Engineer: The target is a DUF1579 domain-containing protein from Alphaproteobacteria, or possibly one domain of it.

Target sequence: MKTMIAGAAGALALSGSAWAQQPAEPPAEALHYLIGEWDGTGWAAGPDGRRSEFRVHEIITSRAGGHAVSMQGAGYASFGEGQPERQVHDAFALMWADRDGSYHIRSVVMQGHTVETEIELGENSFQWGFDAGPMGETRYTTTVEDGVWHEVGERRTGEGDWTVFLEMTLERAG

Starting minibinder: MPDFYRALLRLTGDPELAEEIVLEVYRNGGAADARVMFYVYRRLREAGVPEEDILEALRPFMTEEDFEELKRRVARE

A model of the two together, with the target as the first chain:
Amino acid sequence: MKTMIAGAAGALALSGSAWAQQPAEPPAEALHYLIGEWDGTGWAAGPDGRRSEFRVHEIITSRAGGHAVSMQGAGYASFGEGQPERQVHDAFALMWADRDGSYHIRSVVMQGHTVETEIELGENSFQWGFDAGPMGETRYTTTVEDGVWHEVGERRTGEGDWTVFLEMTLERAG
Amino acid sequence: MPDFYRALLRLTGDPELAEEIVLEVYRNGGAADARVMFYVYRRLREAGVPEEDILEALRPFMTEEDFEELKRRVARE
Repeated sequence: MKTMIAGAAGALALSGSAWAQQPAEPPAEALHYLIGEWDGTGWAAGPDGRRSEFRVHEIITSRAGGHAVSMQGAGYASFGEGQPERQVHDAFALMWADRDGSYHIRSVVMQGHTVETEIELGENSFQWGFDAGPMGETRYTTTVEDGVWHEVGERRTGEGDWTVFLEMTLERAG
Repeated sequence: MPDFYRALLRLTGDPELAEEIVLEVYRNGGAADARVMFYVYRRLREAGVPEEDILEALRPFMTEEDFEELKRRVARE
């Protein structure tokens, strides 16, 4: 444990380690690989397994001086020959790092459902989810590798196994 | 688990609308809370489905607590 204000020019006495890391790595640096625009396609299914396909566009932007990223997602699908696309997904999220090094997401989708929860980080990867009560648990895992964003949504009810209900693959937009 | 697509198809007689609503729900996480189901309720009212038929059809997909909240939201509209 380090408790000295030595050479830091501050008047504060301390617990040593948290503030002594100057300059700190930028907050939210573990999310930097996500920044940019992304285009792709995917599918989602209800409990009957019936898949519907969609196209998706994601915009990930550095915010608040690098302490956060915003995520803006839109999805579109058509439901009939010759019919125009309709928007079937509209989501906004903020992801950030807290002082203790944990990462968090707060999201809202077009139907008004909101989630705030901790993110589990991996190498160019993150996972988060929520408990939908008797409808089960939902979790999303995103991995970026070689410029490809691959995302899988999984659902589990009760004591059942995780079942994939959504998968999408995006590439960086030009 | 009840078949959400078939419930919507019975209410609307419209397979494309039923597919659209299912995709909207599940693409956005598949939650069946009162906010999500109030969105579904409004989509079905716009399609001309009577309130009572919608509430009866959505009930199996919700907890009792969420269904009571849905009814409160419907009553305020």

Where is the site?

Analyst: It spans several target strands and their loops, mixing hydrophobic residues such as F54, F79, V88 and M135 with polar ones such as R50, R86 and H89. The binder meets it mainly with helix 2, the next loop and helix 3. All structures and outcomes here are computed predictions, with no binding measurements behind them.

Engineer: Each mutant is compared with the incumbent, the best design so far. What does Y5A do in helix 1?

Analyst: It ranks about the same. Tyrosine lies against target R50, while alanine meets target P47 and nearby contacts shuffle. The ring seems dispensable, and the starting design stays.

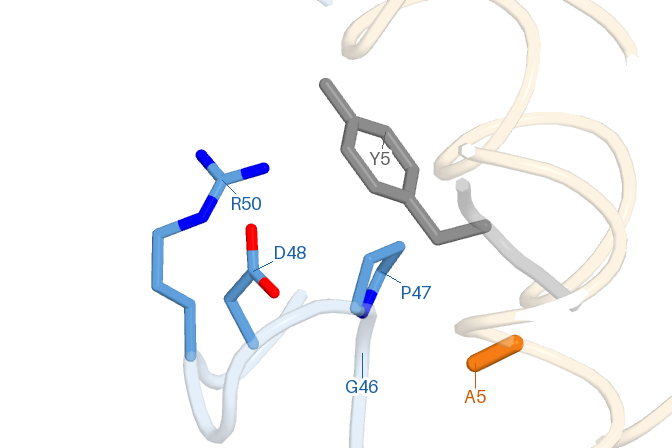
Y5A near target G46, P47, D48 and R50, with the old side chain gray, the new one orange and target residues blue. The close-ups each come from a single predicted structure, whose polar contacts are dashed; the text counts only contacts that most of the models share.

Engineer: And A32V, in the loop after helix 2?

Analyst: Computed binding holds level, so it is not kept. Alanine touches target M135 and valine touches P134 instead, apparently an even trade of hydrophobic contacts.

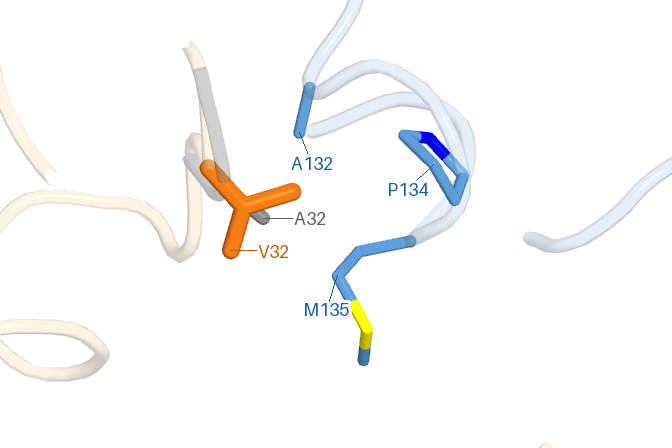
A32V with target A132, P134 and M135.

Engineer: What about E20R with T63A?

Analyst: That mutant ranks far worse and is discarded. In helix 2, E20 rests on target F79 and forms a salt bridge with target R86, while loop residue T63 touches target P134. Neither replacement holds a lasting contact, and the binder sits differently. Repulsion between R20 and target R86 is a plausible cause, but the mutations are not separated.

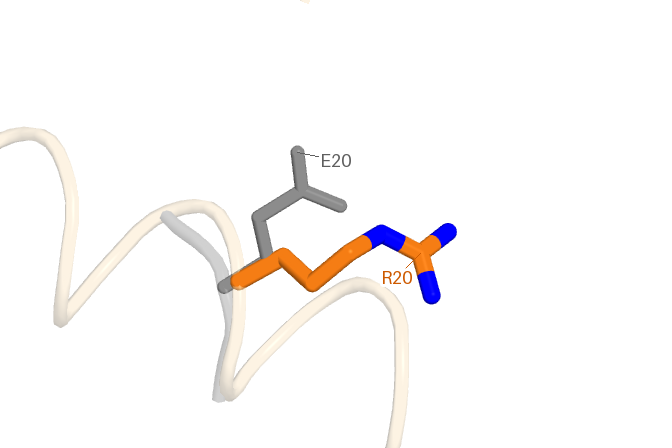
E20R, with the old binder laid onto the new pose and no target residue close enough to draw.

Engineer: How does E19R fare, one position earlier?

Analyst: It is predicted to be harmless, with no gain to keep. Like glutamate, arginine hydrogen-bonds to target S52 and touches F79. It also puts positive charge near target R50, seemingly at little cost.

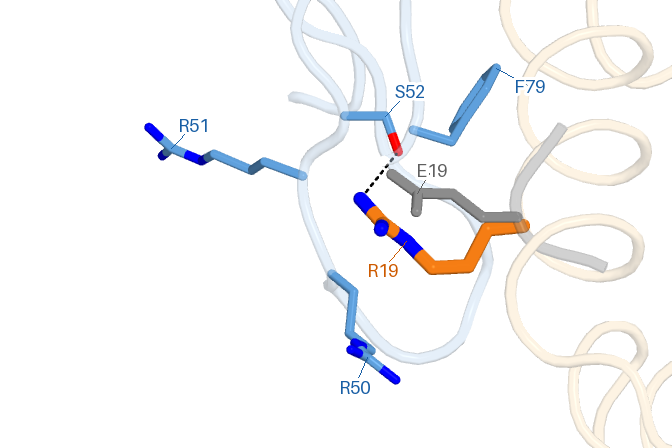
E19R beside target R50, S52 and F79.

Engineer: What happens with R27Y, further along helix 2?

Analyst: It is predicted to bind more tightly and becomes the incumbent. Arginine lies against target F54, H89 and L166, hydrogen-bonding to H89. Tyrosine keeps those neighbors, adds target G75 and V88, and has a backbone hydrogen bond with H89. A broad ring probably fills this largely hydrophobic pocket better than a charged chain.

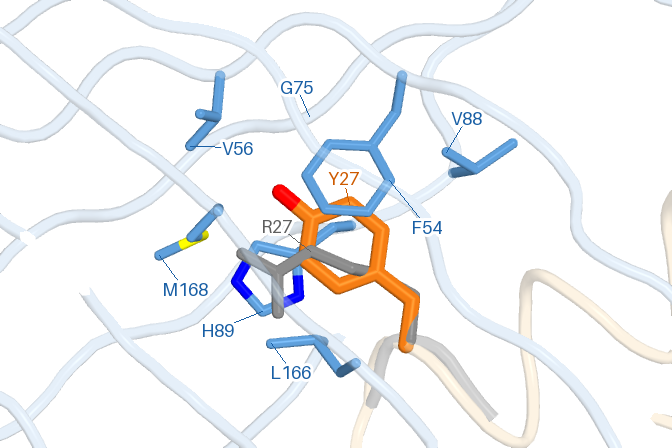
R27Y among target F54, G75, V88, H89 and L166.

Engineer: And F4R, in helix 1?

Analyst: The ranking is unchanged, so F4 stays. Phenylalanine has no persistent target contact, whereas arginine reaches target M135. Hydrogen bonds rearrange elsewhere without net benefit.

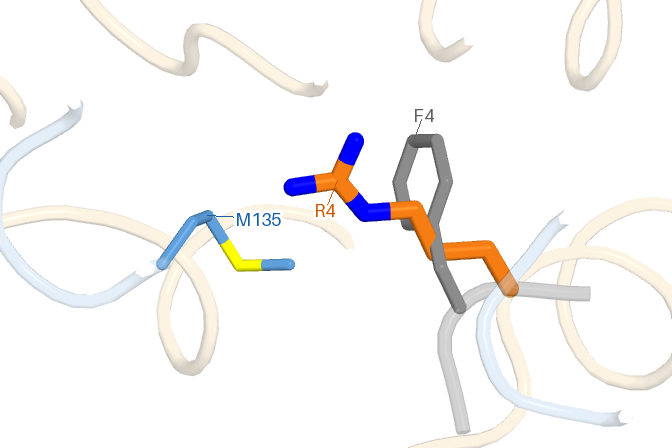
F4R next to target M135.

Engineer: What comes of E19G together with Y27F?

Analyst: Computed binding goes down, and both are dropped. Glycine loses the hydrogen bond to target S52 and only grazes F79. Phenylalanine retains tyrosine's contacts and adds target V56. Glycine may loosen helix 2, or the missing hydroxyl may matter; this pair cannot tell us which.

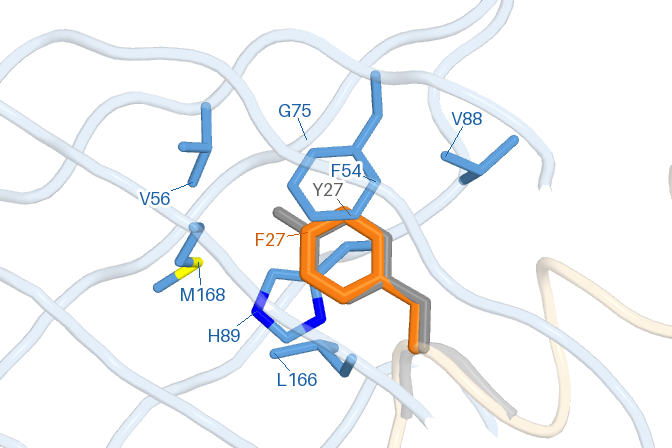
Y27F among target F54, V56, V88, H89 and L166.

Engineer: What about G30P, in the loop?

Analyst: It ranks level with the incumbent and is set aside. Glycine skims target A132 and M135, while proline settles against F165. The binder's G29 loses its backbone hydrogen bond to target T138, perhaps offsetting that gain.

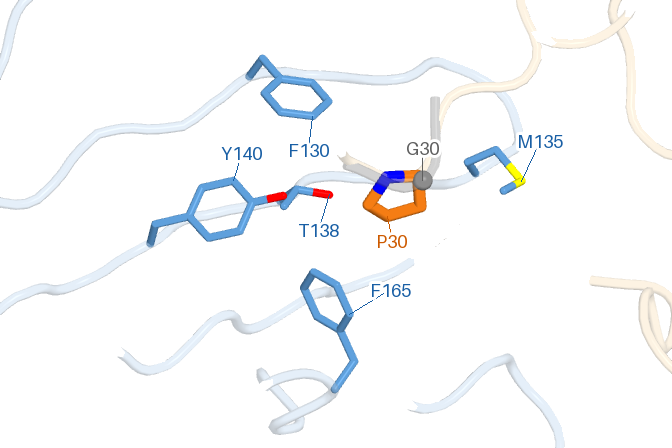
G30P near target M135, T138 and F165.

Engineer: How does Y27H compare?

Analyst: It is expected to be a weaker binder, so tyrosine remains. Histidine keeps target F54 and H89 but loses G75, V88 and L166. Its smaller, more polar ring probably underfills the pocket.

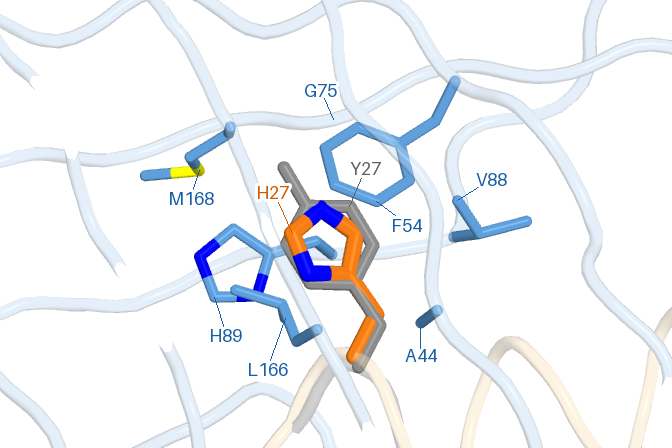
Y27H with target F54, G75, V88, H89 and L166.

Engineer: And Y26F, next door?

Analyst: This mutant ranks better and takes over as incumbent. Both rings lie against target A45, G46, P47, M135 and R155, so the contacts do not explain the gain. Possibly this mostly nonpolar patch is a poor place to bury a hydroxyl.

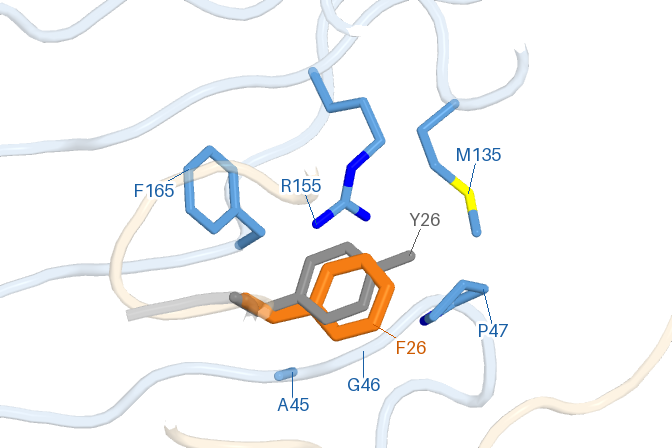
Y26F against target A45, G46, P47, M135 and R155.

Engineer: What does E19A do?

Analyst: It is predicted to be harmless, but is not adopted. Alanine still touches target F79 and gives up the hydrogen bond to S52. That bond looks dispensable, so its loss is an unlikely explanation for the earlier E19G and Y27F result.

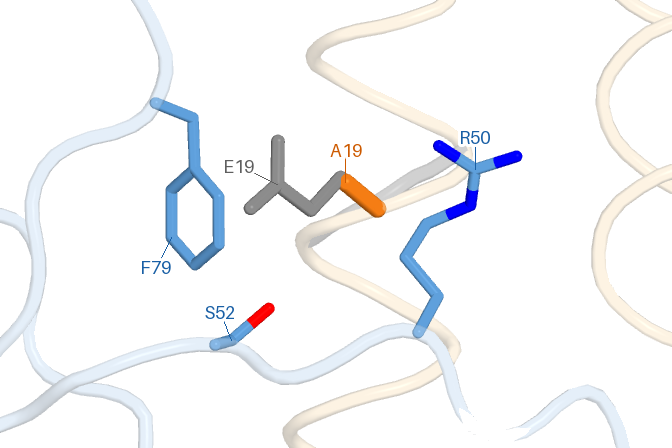
E19A near target R50, S52 and F79.

Engineer: What about F67Y, in helix 5?

Analyst: Computed binding is about the same, and F67 stays. Neither ring engages the target consistently, so the hydroxyl has little to offer the interface.

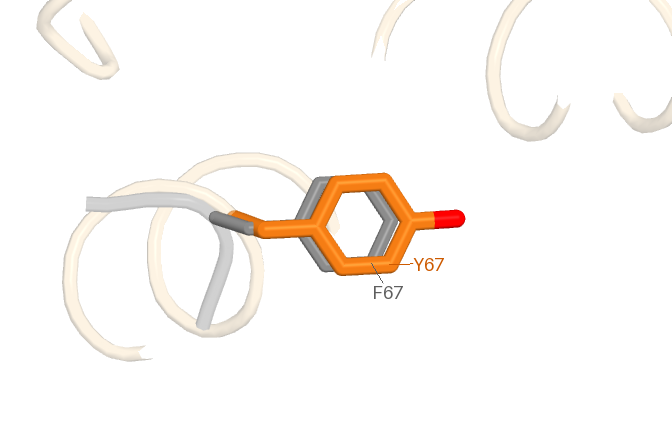
F67Y, with no target residue close enough to draw.

Engineer: And V74A, in the same helix?

Analyst: It ranks alongside the incumbent without replacing it. Both valine and alanine sit away from the interface, which likely explains why trimming matters little.

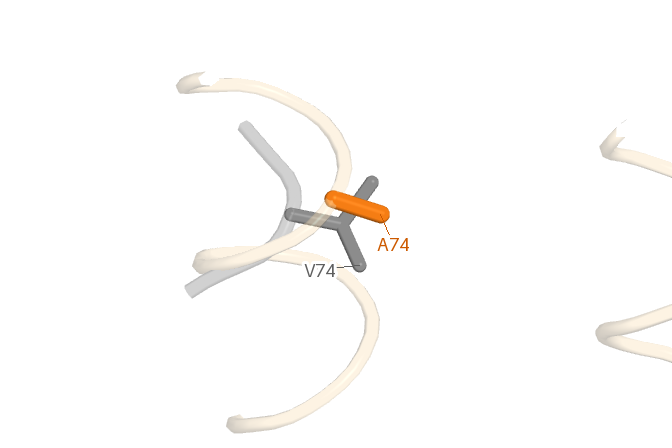
V74A, with no target residue within drawing range.

Engineer: How do V22N and A32M fare together?

Analyst: The mutant is expected to be a stronger binder, and both mutations join the incumbent. Helix 2 position 22 only brushes target G46, as valine or asparagine. At position 32, alanine here just grazes target A132, while methionine lies against M135. Its long, flexible side chain may suit that surface in a way valine does not, but neither mutation is tested alone.

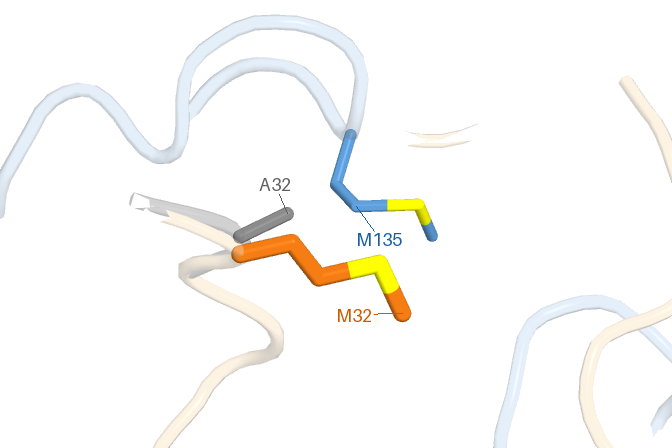
A32M beside target M135.

Engineer: What about E24A, in helix 2?

Analyst: The ranking holds steady, and E24 stays. Glutamate leans on target V88, while alanine makes only glancing contact with V88 and Q111. That contact appears to contribute little.

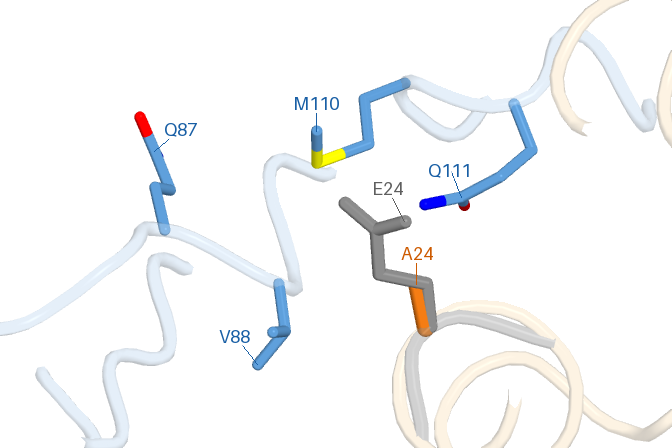
E24A near target V88 and Q111.

Engineer: And E16M with F61W?

Analyst: Together they leave computed binding level, so neither is kept. In helix 2, methionine retains glutamate's contact with target F79 and adds Q83. In helix 4, phenylalanine skims target P134, whereas tryptophan reaches M135. The binder's M1 loses both P134 and M135, so the gains may be offset.

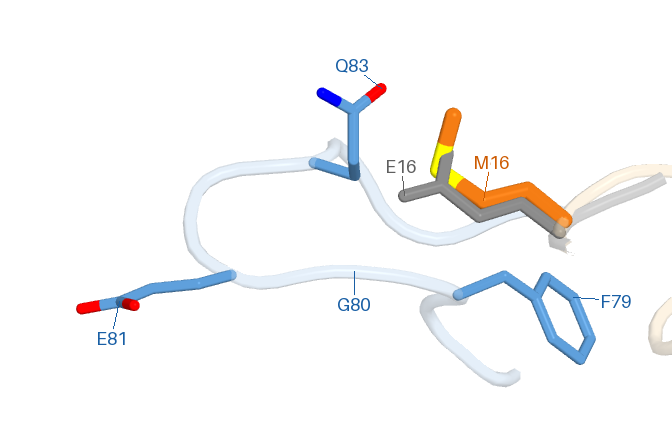
E16M near target F79 and Q83.

Engineer: What does L23A do, in helix 2?

Analyst: It is predicted to be harmful and is rejected. Leucine spans target S52, F79 and V88, but alanine reaches only F79. The binder's E19, F26 and Y27 also lose contacts, suggesting that leucine's bulk helps seat the helix.

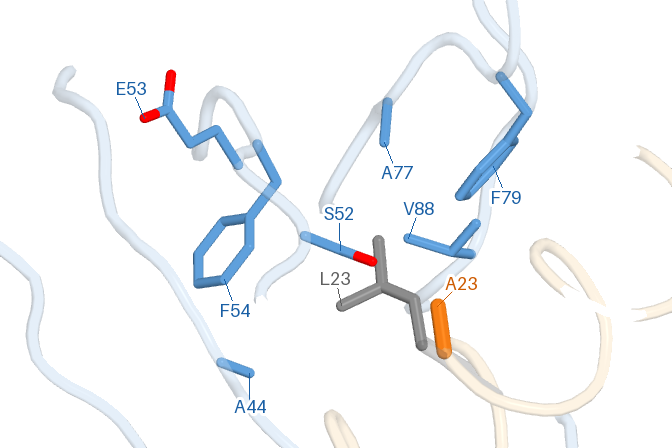
L23A among target S52, F54, F79 and V88.

Engineer: Which design comes out on top?

Analyst: The one carrying V22N, Y26F, R27Y and A32M. It ranks far better than the start, and its interface is predicted with confidence.

Final design: MPDFYRALLRLTGDPELAEEINLEVFYNGGAMDARVMFYVYRRLREAGVPEEDILEALRPFMTEEDFEELKRRVARE

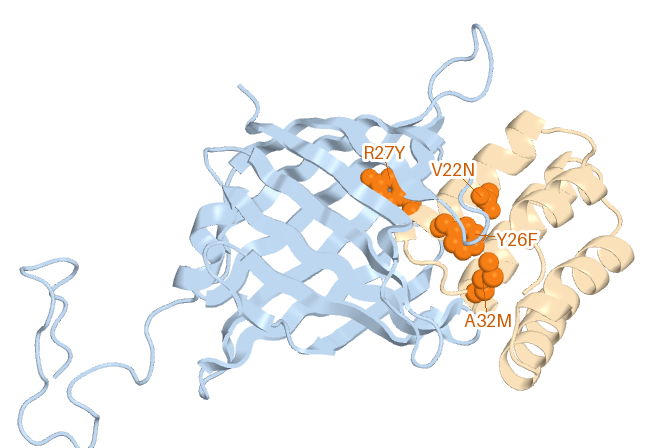
The final complex, with the target pale blue, the binder pale orange and side chains that differ from the start as orange spheres.

Engineer: So what does this target want from a binder?

Analyst: The predictions favor a hydrophobic face on helix 2. That means leucine's bulk at 23 against target F79 and V88, phenylalanine at 26 over target A45 to P47, and tyrosine at 27 among target F54, V88, H89 and L166. Methionine at 32 against target M135 is favored in combination with N22.

Around that core, the modelled binder pairs E20 with target R86, and T63 touches target P134. Binder N28 hydrogen-bonds to target H89 and Q111, and the G29 backbone to target T138 and Y140, though neither position is varied. Positions 4, 5, 24, 30, 67 and 74 tolerate the changes tried, and 19 accepts arginine or alanine.

The predictions argue against alanine at 23, histidine or arginine at 27, and the pairs E19G with Y27F and, above all, E20R with T63A.